# Swapping residues in a nanobody against a Burkholderia DUF2878 protein

The target was a DUF2878 domain-containing protein from Burkholderia.

Target sequence: MREPAKTTAVMSGACRPMIRSAAAETAAYLALSQAGWFVCVLSAAHGRGWIGTLCAGLLAGAHLLRARAHAREAALMAIVTALGWSWDAVPVATGWLRYPNGVLLEGAAPYWIAGLWVLFSTQLNVSLRWLRERWLTAALLGAVAGPLSFRAGATLGAVQIASPAAWVLLGCGWGILLPSAVWLARRLDGTRHEP

Starting nanobody (numbered sequentially, not by an antibody scheme): EVQLVESGGRLVRTGGSLRLSCAASGFTSDTYVYGWFRQAPGKEREVVAAITTTGGRTWHADFVKGRFTISRDNAKNTVYLQMNSLKPEDTAVYYCAAIRVGIGYNEDDEEFYWGQGTQVTVSS

In silico complex, binder last:
């Protein structure tokens, strides 16, 4: 049974800070992930992708230290990173994307892309948790946000779009990857906390 | 679809103890704050205690501090209110409530879910 929102107005001031703190955790994860994305992308554009990768690693370490079940969360992050980084080799192999910096193995995505996947994986059970029951929303969000992220990265000089076909590949790929990652995250959630 | 079902309310003597249960079903995997509220006849509904599903944080109103304890069983998705040292002034209908505090949370447009309530009566 659903009732009007006015009922929360009777909550004591001491209770309100607890509610705000719980809500702010999600916002903080989003803010730090965006900051980490910029650090990775800008550092990579200037040939210093190790800075962003280190930042992603530090944020990932902090996330794992906060996790209730470290092994489950670490497994999720490792699997998502391995699959995502391997998938990012496909646009390189087609010649539709080129990376000016950070490529250590011909035909593979740069190492700092793995850093971005690590950073992304920290969000699955926190800021992206709401997508678990919304697989179509996850697919559409991935199909739009994926290409937009790469367009922003290209504008900043971290990646070069060599063919318009890259946009379709990125859209379709992320349209499948995001709901798949969310599905996996639901099964490997190490962030649950008992009261 | 989304349901909160309270149970455990009954008549108890002053000084007695009682545990209320709130079974939650149909809820999404988002982050929620669960709470117990009470409403005595002729009075406004007031918050008694609250608990988050993440971080393990709890809050108790001053008028019940030391006497009532909120807890949650994650496996059963059930929220409990352990009430000790009951007084006649604790007589009320106790409601379980939940609010989503995940992505898109807006303090001005909070989405509350309420149970139907369980009567607690404390006799002299």

All structures and changes in binding here were predicted by computation, and none was measured.

## 1. S29N + E110Q

Swapping S29N + E110Q, in CDR1 and CDR3, gave a far poorer predicted binder than the starting design. Binder S29 had hydrogen-bonded to target R129 and E133 and rested against R132, while binder E110 had formed a salt bridge with target R16. The mutant could not be placed reliably on the target. Asparagine may have been too bulky, and glutamine lacks the charge for a salt bridge, but the two effects could not be separated.

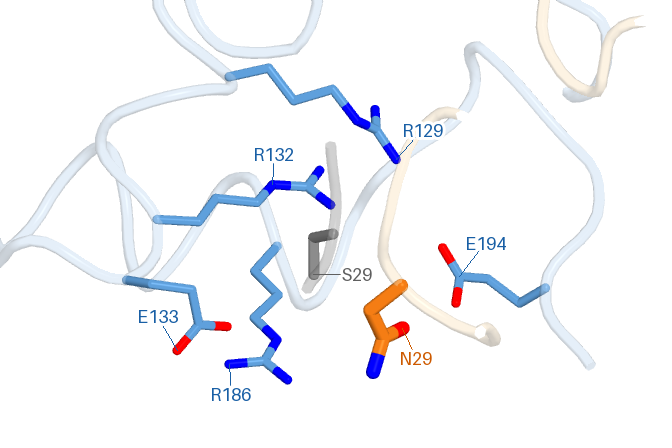
S29N near target R129, R132 and E133, with the old side chain gray, the new one orange and target residues blue. In every panel, a dashed line is a polar contact in that particular model; the description keeps to bonds found in a majority of the models.

## 2. R57P

R57P, in CDR2, left predicted binding about the same. The arginine had lain against target M18 and hydrogen-bonded to S21, whereas proline only grazed M18. Binder W114 picked up contact with target M11. The arginine's contacts seemed dispensable, and the starting design remained the current lead.

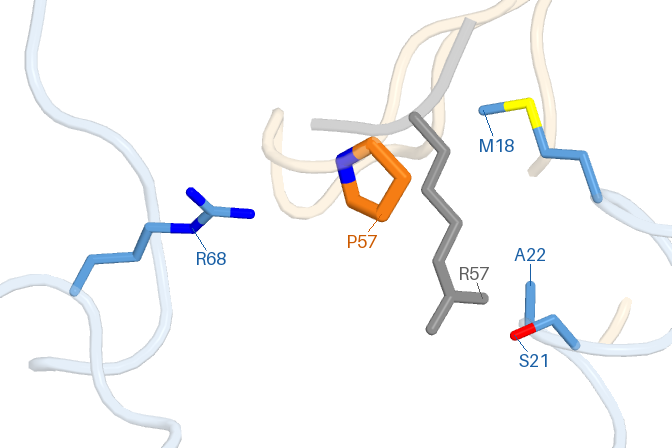
R57P beside target M18, S21, A22 and R68.

## 3. I103F

With I103F in CDR3, the nanobody was a better predicted binder, and this mutant became the current lead. Isoleucine had touched target T26, L30, S127 and W130. Phenylalanine kept just L30 and W130, and binder framework residue N74 gained packing against target R192. A flat aromatic ring plausibly suited the leucine and tryptophan well enough to outweigh the lost contacts with polar neighbours.

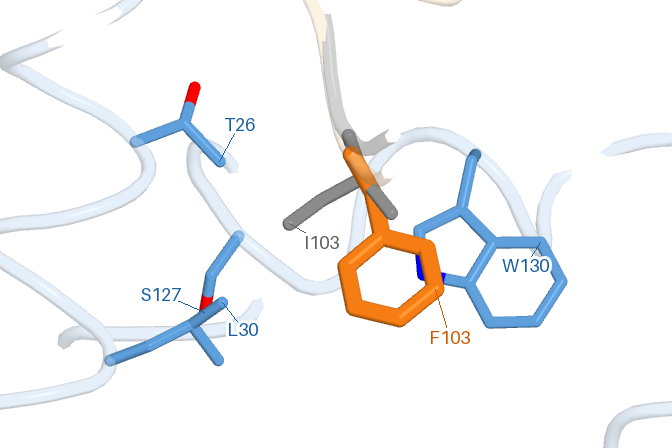
I103F among target T26, L30, S127 and W130.

## 4. F103A

F103A made a far poorer predicted binder than the current lead. The ring that had covered target L30 and W130 was cut back to a methyl group, and no dependable binding pose emerged. This suggested that the hydrophobic patch needed a sizeable partner.

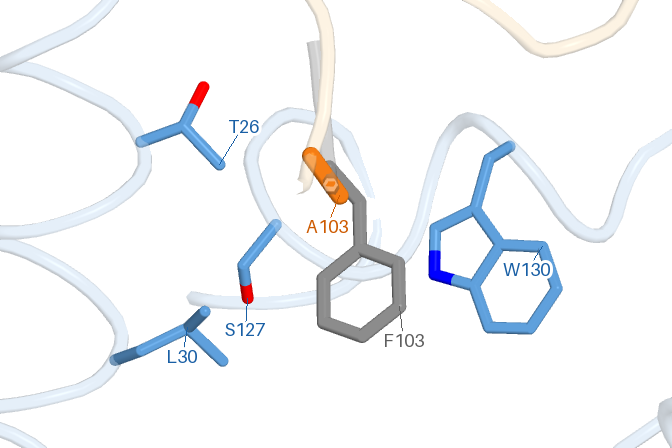
F103A laid onto the earlier design's pose, with target T26, L30, S127 and W130.

## 5. F103I + N106S

The CDR3 pair F103I + N106S was a much poorer predicted binder, so F103 stayed. The mutant gave up the ring against target L30 and W130, and its position on the target was uncertain. Undoing the earlier gain probably explained only part of so large a drop. Binder N106 had made no consistent target contact, so any role it had, perhaps in shaping the loop, was not visible at the interface.

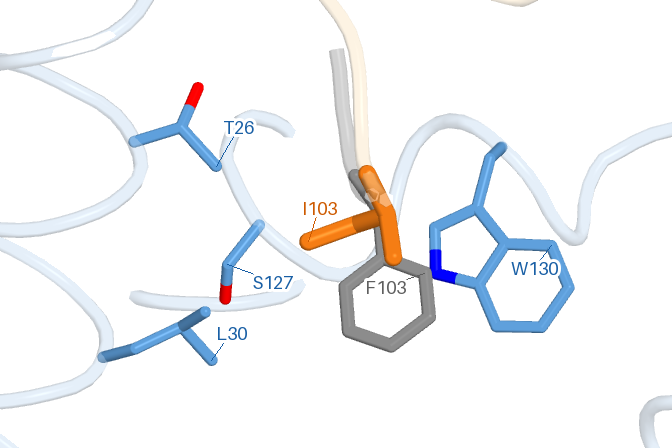
F103I with target T26, L30, S127 and W130.

## 6. G55F + R57K

G55F + R57K, both in CDR2, produced a far better predicted binder and joined F103 in the current lead. Binder G55 had offered only backbone hydrogen bonds, to target R68 and T191. Phenylalanine kept those and nestled among target E25, Y29, H63, R66, A67, V126 and T191, apparently filling a pocket that glycine left empty.

In the previous lead, binder R57 had hydrogen-bonded to target S21 but sat near the positive charge of target R66. Lysine merely brushed target M18 and R68, which may have eased that repulsion. Elsewhere, binder T54 gained a hydrogen bond to target R129 and binder F112 reached target I19, while binder W59 left target A14 and C15. The new packing looked the likelier cause, though this mutant alone could not divide the credit.

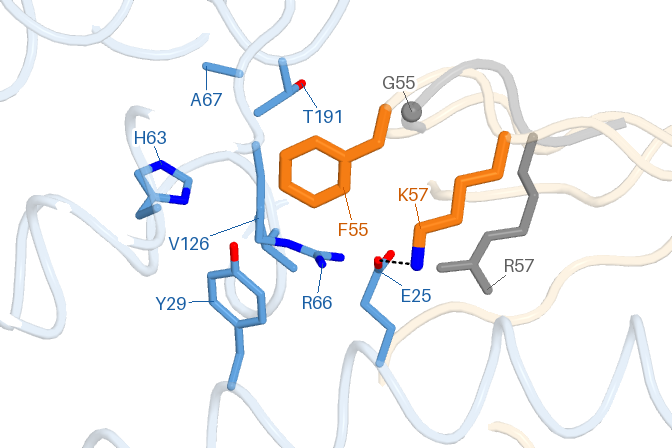
G55F + R57K with target E25, Y29, H63, R66, A67, V126 and T191.

## 7. T52M

The CDR2 swap T52M was neither a better nor a poorer predicted binder, and was not kept. Threonine had skimmed target M18 and A22, and the longer methionine settled against A22 and E25. Meanwhile, binder T54 traded its hydrogen bond to target R129 for packing against R129 and T191, so gains and losses may have cancelled.

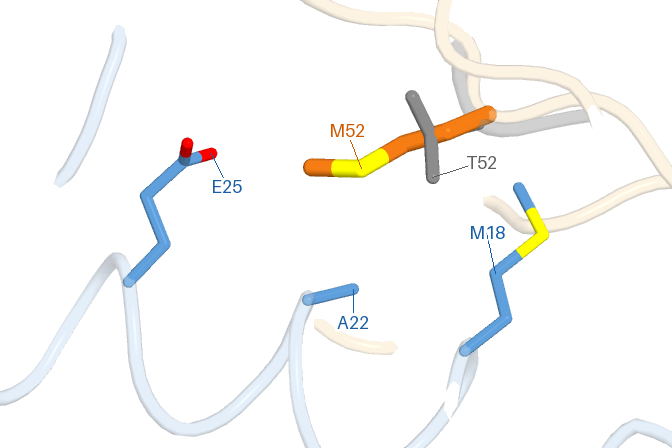
T52M next to target M18, A22 and E25.

## 8. T54E

Predicted binding held level with T54E in CDR2, and the current lead stood. In place of threonine's hydrogen bond to target R129, glutamate formed salt bridges with R129 and R192 and leaned on R129 and T191. However, it also approached the negative charge of target D189. Binder F55 lost its contact with target Y29 and its backbone bond to R68, and binder S29 came off target R132. These costs probably offset the new charge pairs.

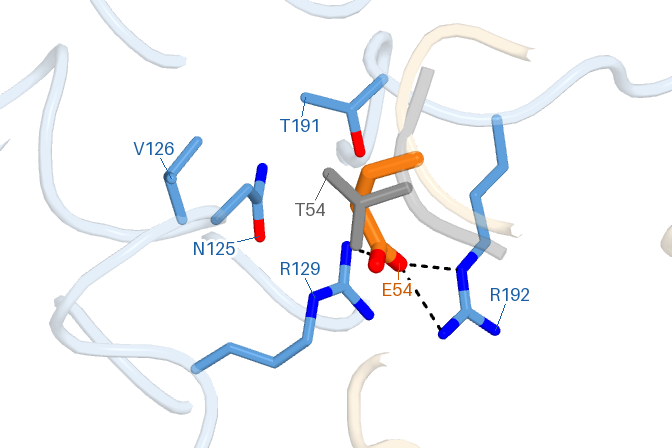
T54E with target N125, V126, R129, T191 and R192.

## 9. D30P + F55Q

Combining D30P + F55Q, in CDR1 and CDR2, yielded a far poorer predicted binder. Binder D30 had rested on target W130, and binder F55 had filled the pocket around target Y29 and V126. The mutant had no trustworthy pose. Proline could have distorted CDR1 and glutamine could have filled the pocket badly, but this pair did not show which mattered more.

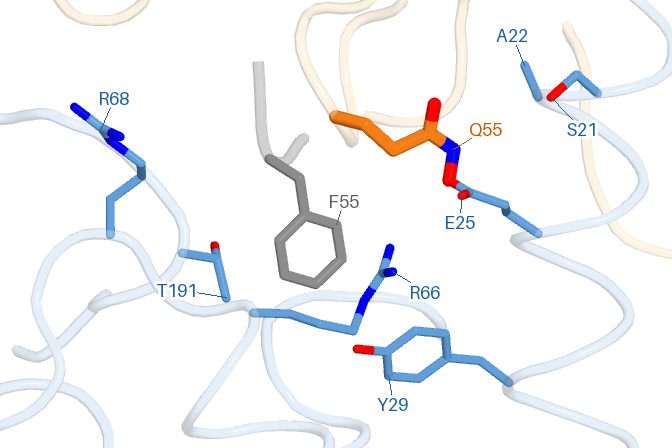
F55Q near target E25, Y29, R66, R68 and T191.

## 10. T28R

T28R, in CDR1, gave a comparable predicted binder and was not carried forward. Threonine had hardly reached target E133. Arginine lay against target R134, which added contact but brought like charges together. Binder F112 and W114 also gained hydrogen bonds to target E3, with no evident net benefit.

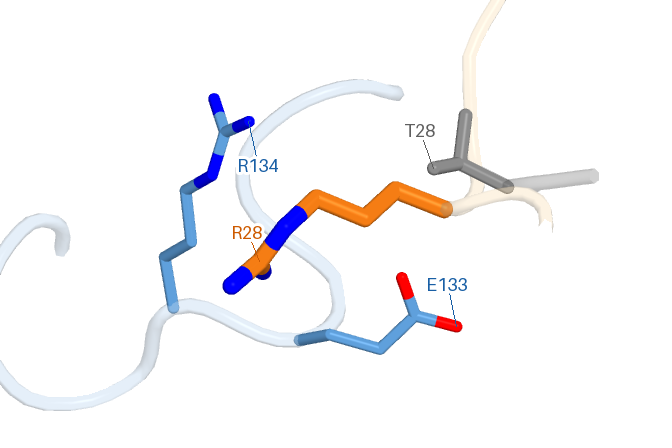
T28R beside target E133 and R134.

## 11. D30T + F112I

The mutant carrying D30T + F112I, in CDR1 and CDR3, was a much poorer predicted binder. Binder T30 lost the aspartate's contact with target W130 and only grazed R129 and R134. Binder F112 had spanned target M11 and I19, whereas isoleucine touched A5 and M11 and made a backbone hydrogen bond with E3.

The whole nanobody shifted, gaining contacts at target V10, A14 and M18 while losing others at A22, R129 and R132. Either swap could have started the slide.

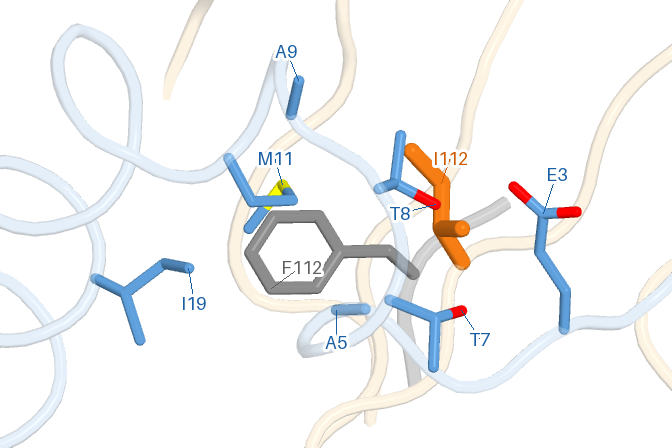
F112I with target E3, A5, M11 and I19 among the surrounding residues.

## 12. D30Q + F55E

D30Q + F55E came out as a far poorer predicted binder. It replaced the binder side chains that had met target W130 and the pocket around target Y29, and no reliable arrangement of the complex was found. Although target R66 and R68 were nearby, a glutamate in that pocket would probably be partly buried close to target E25, an unfavorable setting for a negative charge. The swap at binder position 30 may have contributed too.

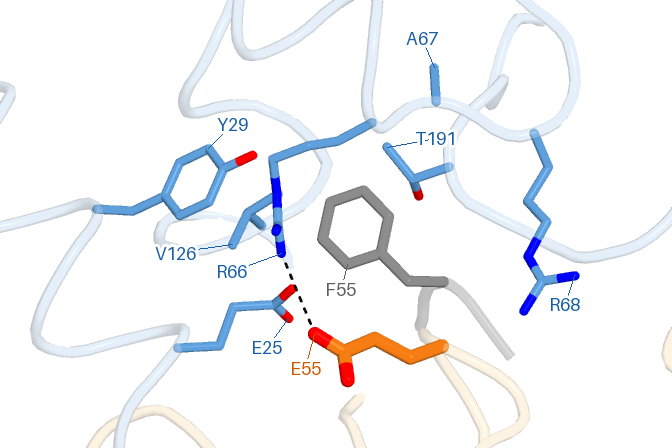
F55E among target E25, Y29, R66, R68 and V126.

## 13. F55W

F55W was about as good a predicted binder as the current lead, which kept its phenylalanine. Tryptophan still pressed against target E25, H63, R66, V126 and T191, held the backbone bond to R68 and added a hydrogen bond to E25. It gave up target Y29, A67 and the backbone bond with T191, and binder F112 lost target I19. The pocket appeared to accept either aromatic side chain, with no reward for extra size.

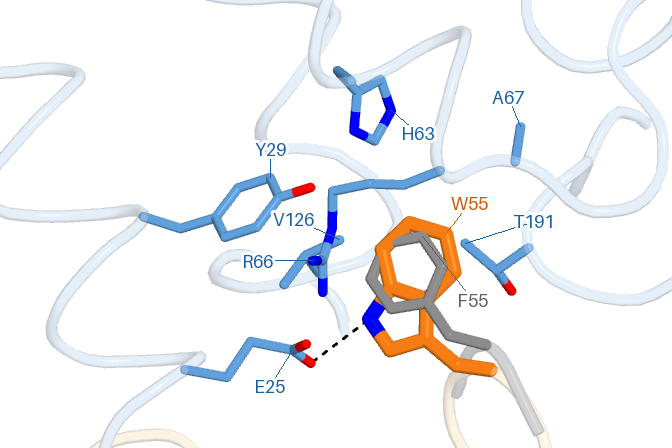
F55W among target E25, Y29, H63, R66, V126 and T191.

## 14. F55Q

On its own, F55Q made a poorer predicted binder. Of the phenylalanine's contacts, glutamine retained only the backbone hydrogen bond to target R68, and binder T54 lost its bond to target R129. This single swap supported the idea that the ring's packing mattered. The drop was smaller than with D30P + F55Q, suggesting that the proline had carried its own cost.

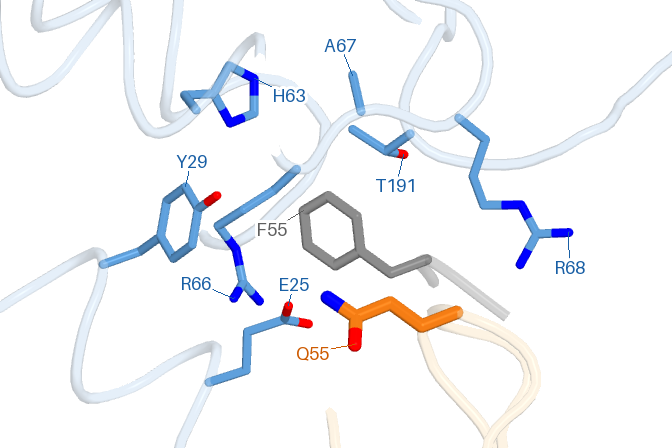
F55Q with target E25, Y29, H63, R66, R68 and T191.

## 15. I99W

Introducing I99W in CDR3 led to a far poorer predicted binder. Isoleucine had sat against target I19, and tryptophan reached both C15 and I19. But the nanobody moved, separating binder S29, D30 and V101 from target R132, W130 and A22 respectively. The larger side chain probably wedged the partners out of alignment.

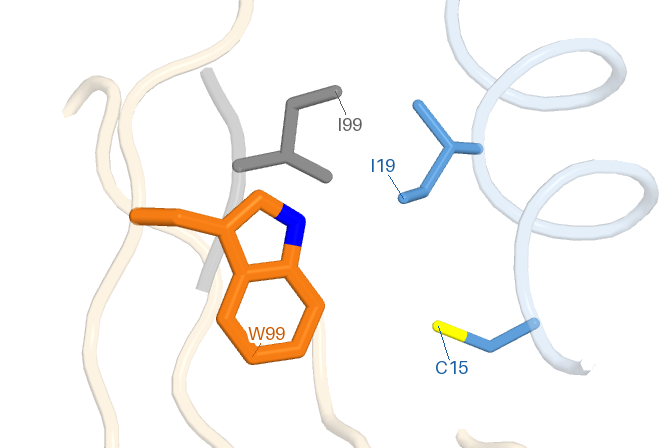
I99W beside target C15 and I19.

## What the predictions favored

The best design was mutant 6, which carried G55F + R57K + I103F. It was a far better predicted binder than the start, with an interface modelled at moderate confidence.

Final sequence: EVQLVESGGRLVRTGGSLRLSCAASGFTSDTYVYGWFRQAPGKEREVVAAITTTFGKTWHADFVKGRFTISRDNAKNTVYLQMNSLKPEDTAVYYCAAIRVGFGYNEDDEEFYWGQGTQVTVSS

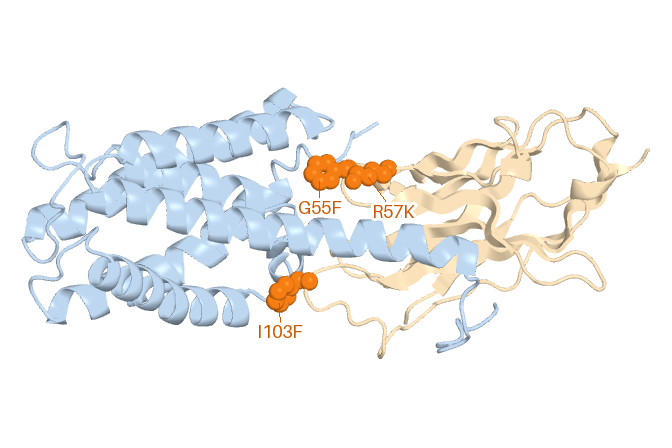
The whole final complex, with the target pale blue, the binder pale orange and the side chains that differ from the start as orange spheres.

Above all, the predictions favored aromatic side chains at two binder positions: phenylalanine or tryptophan at 55, in the pocket lined by target E25, H63, R66 and V126, and phenylalanine at 103, against target L30 and W130. At binder position 99, they preferred isoleucine to tryptophan against target I19. Keeping binder S29, D30, N106, E110 and F112 also looked prudent, though each was changed only in a double mutant.

They disfavored glutamine, and probably glutamate, at binder position 55, as well as a small side chain at 103 and extra bulk at 99. Binder positions 28, 52, 54 and 57 tolerated the swaps tried, but added contacts brought no predicted gain when they came with a nearby like charge or cost a neighbour its own interaction.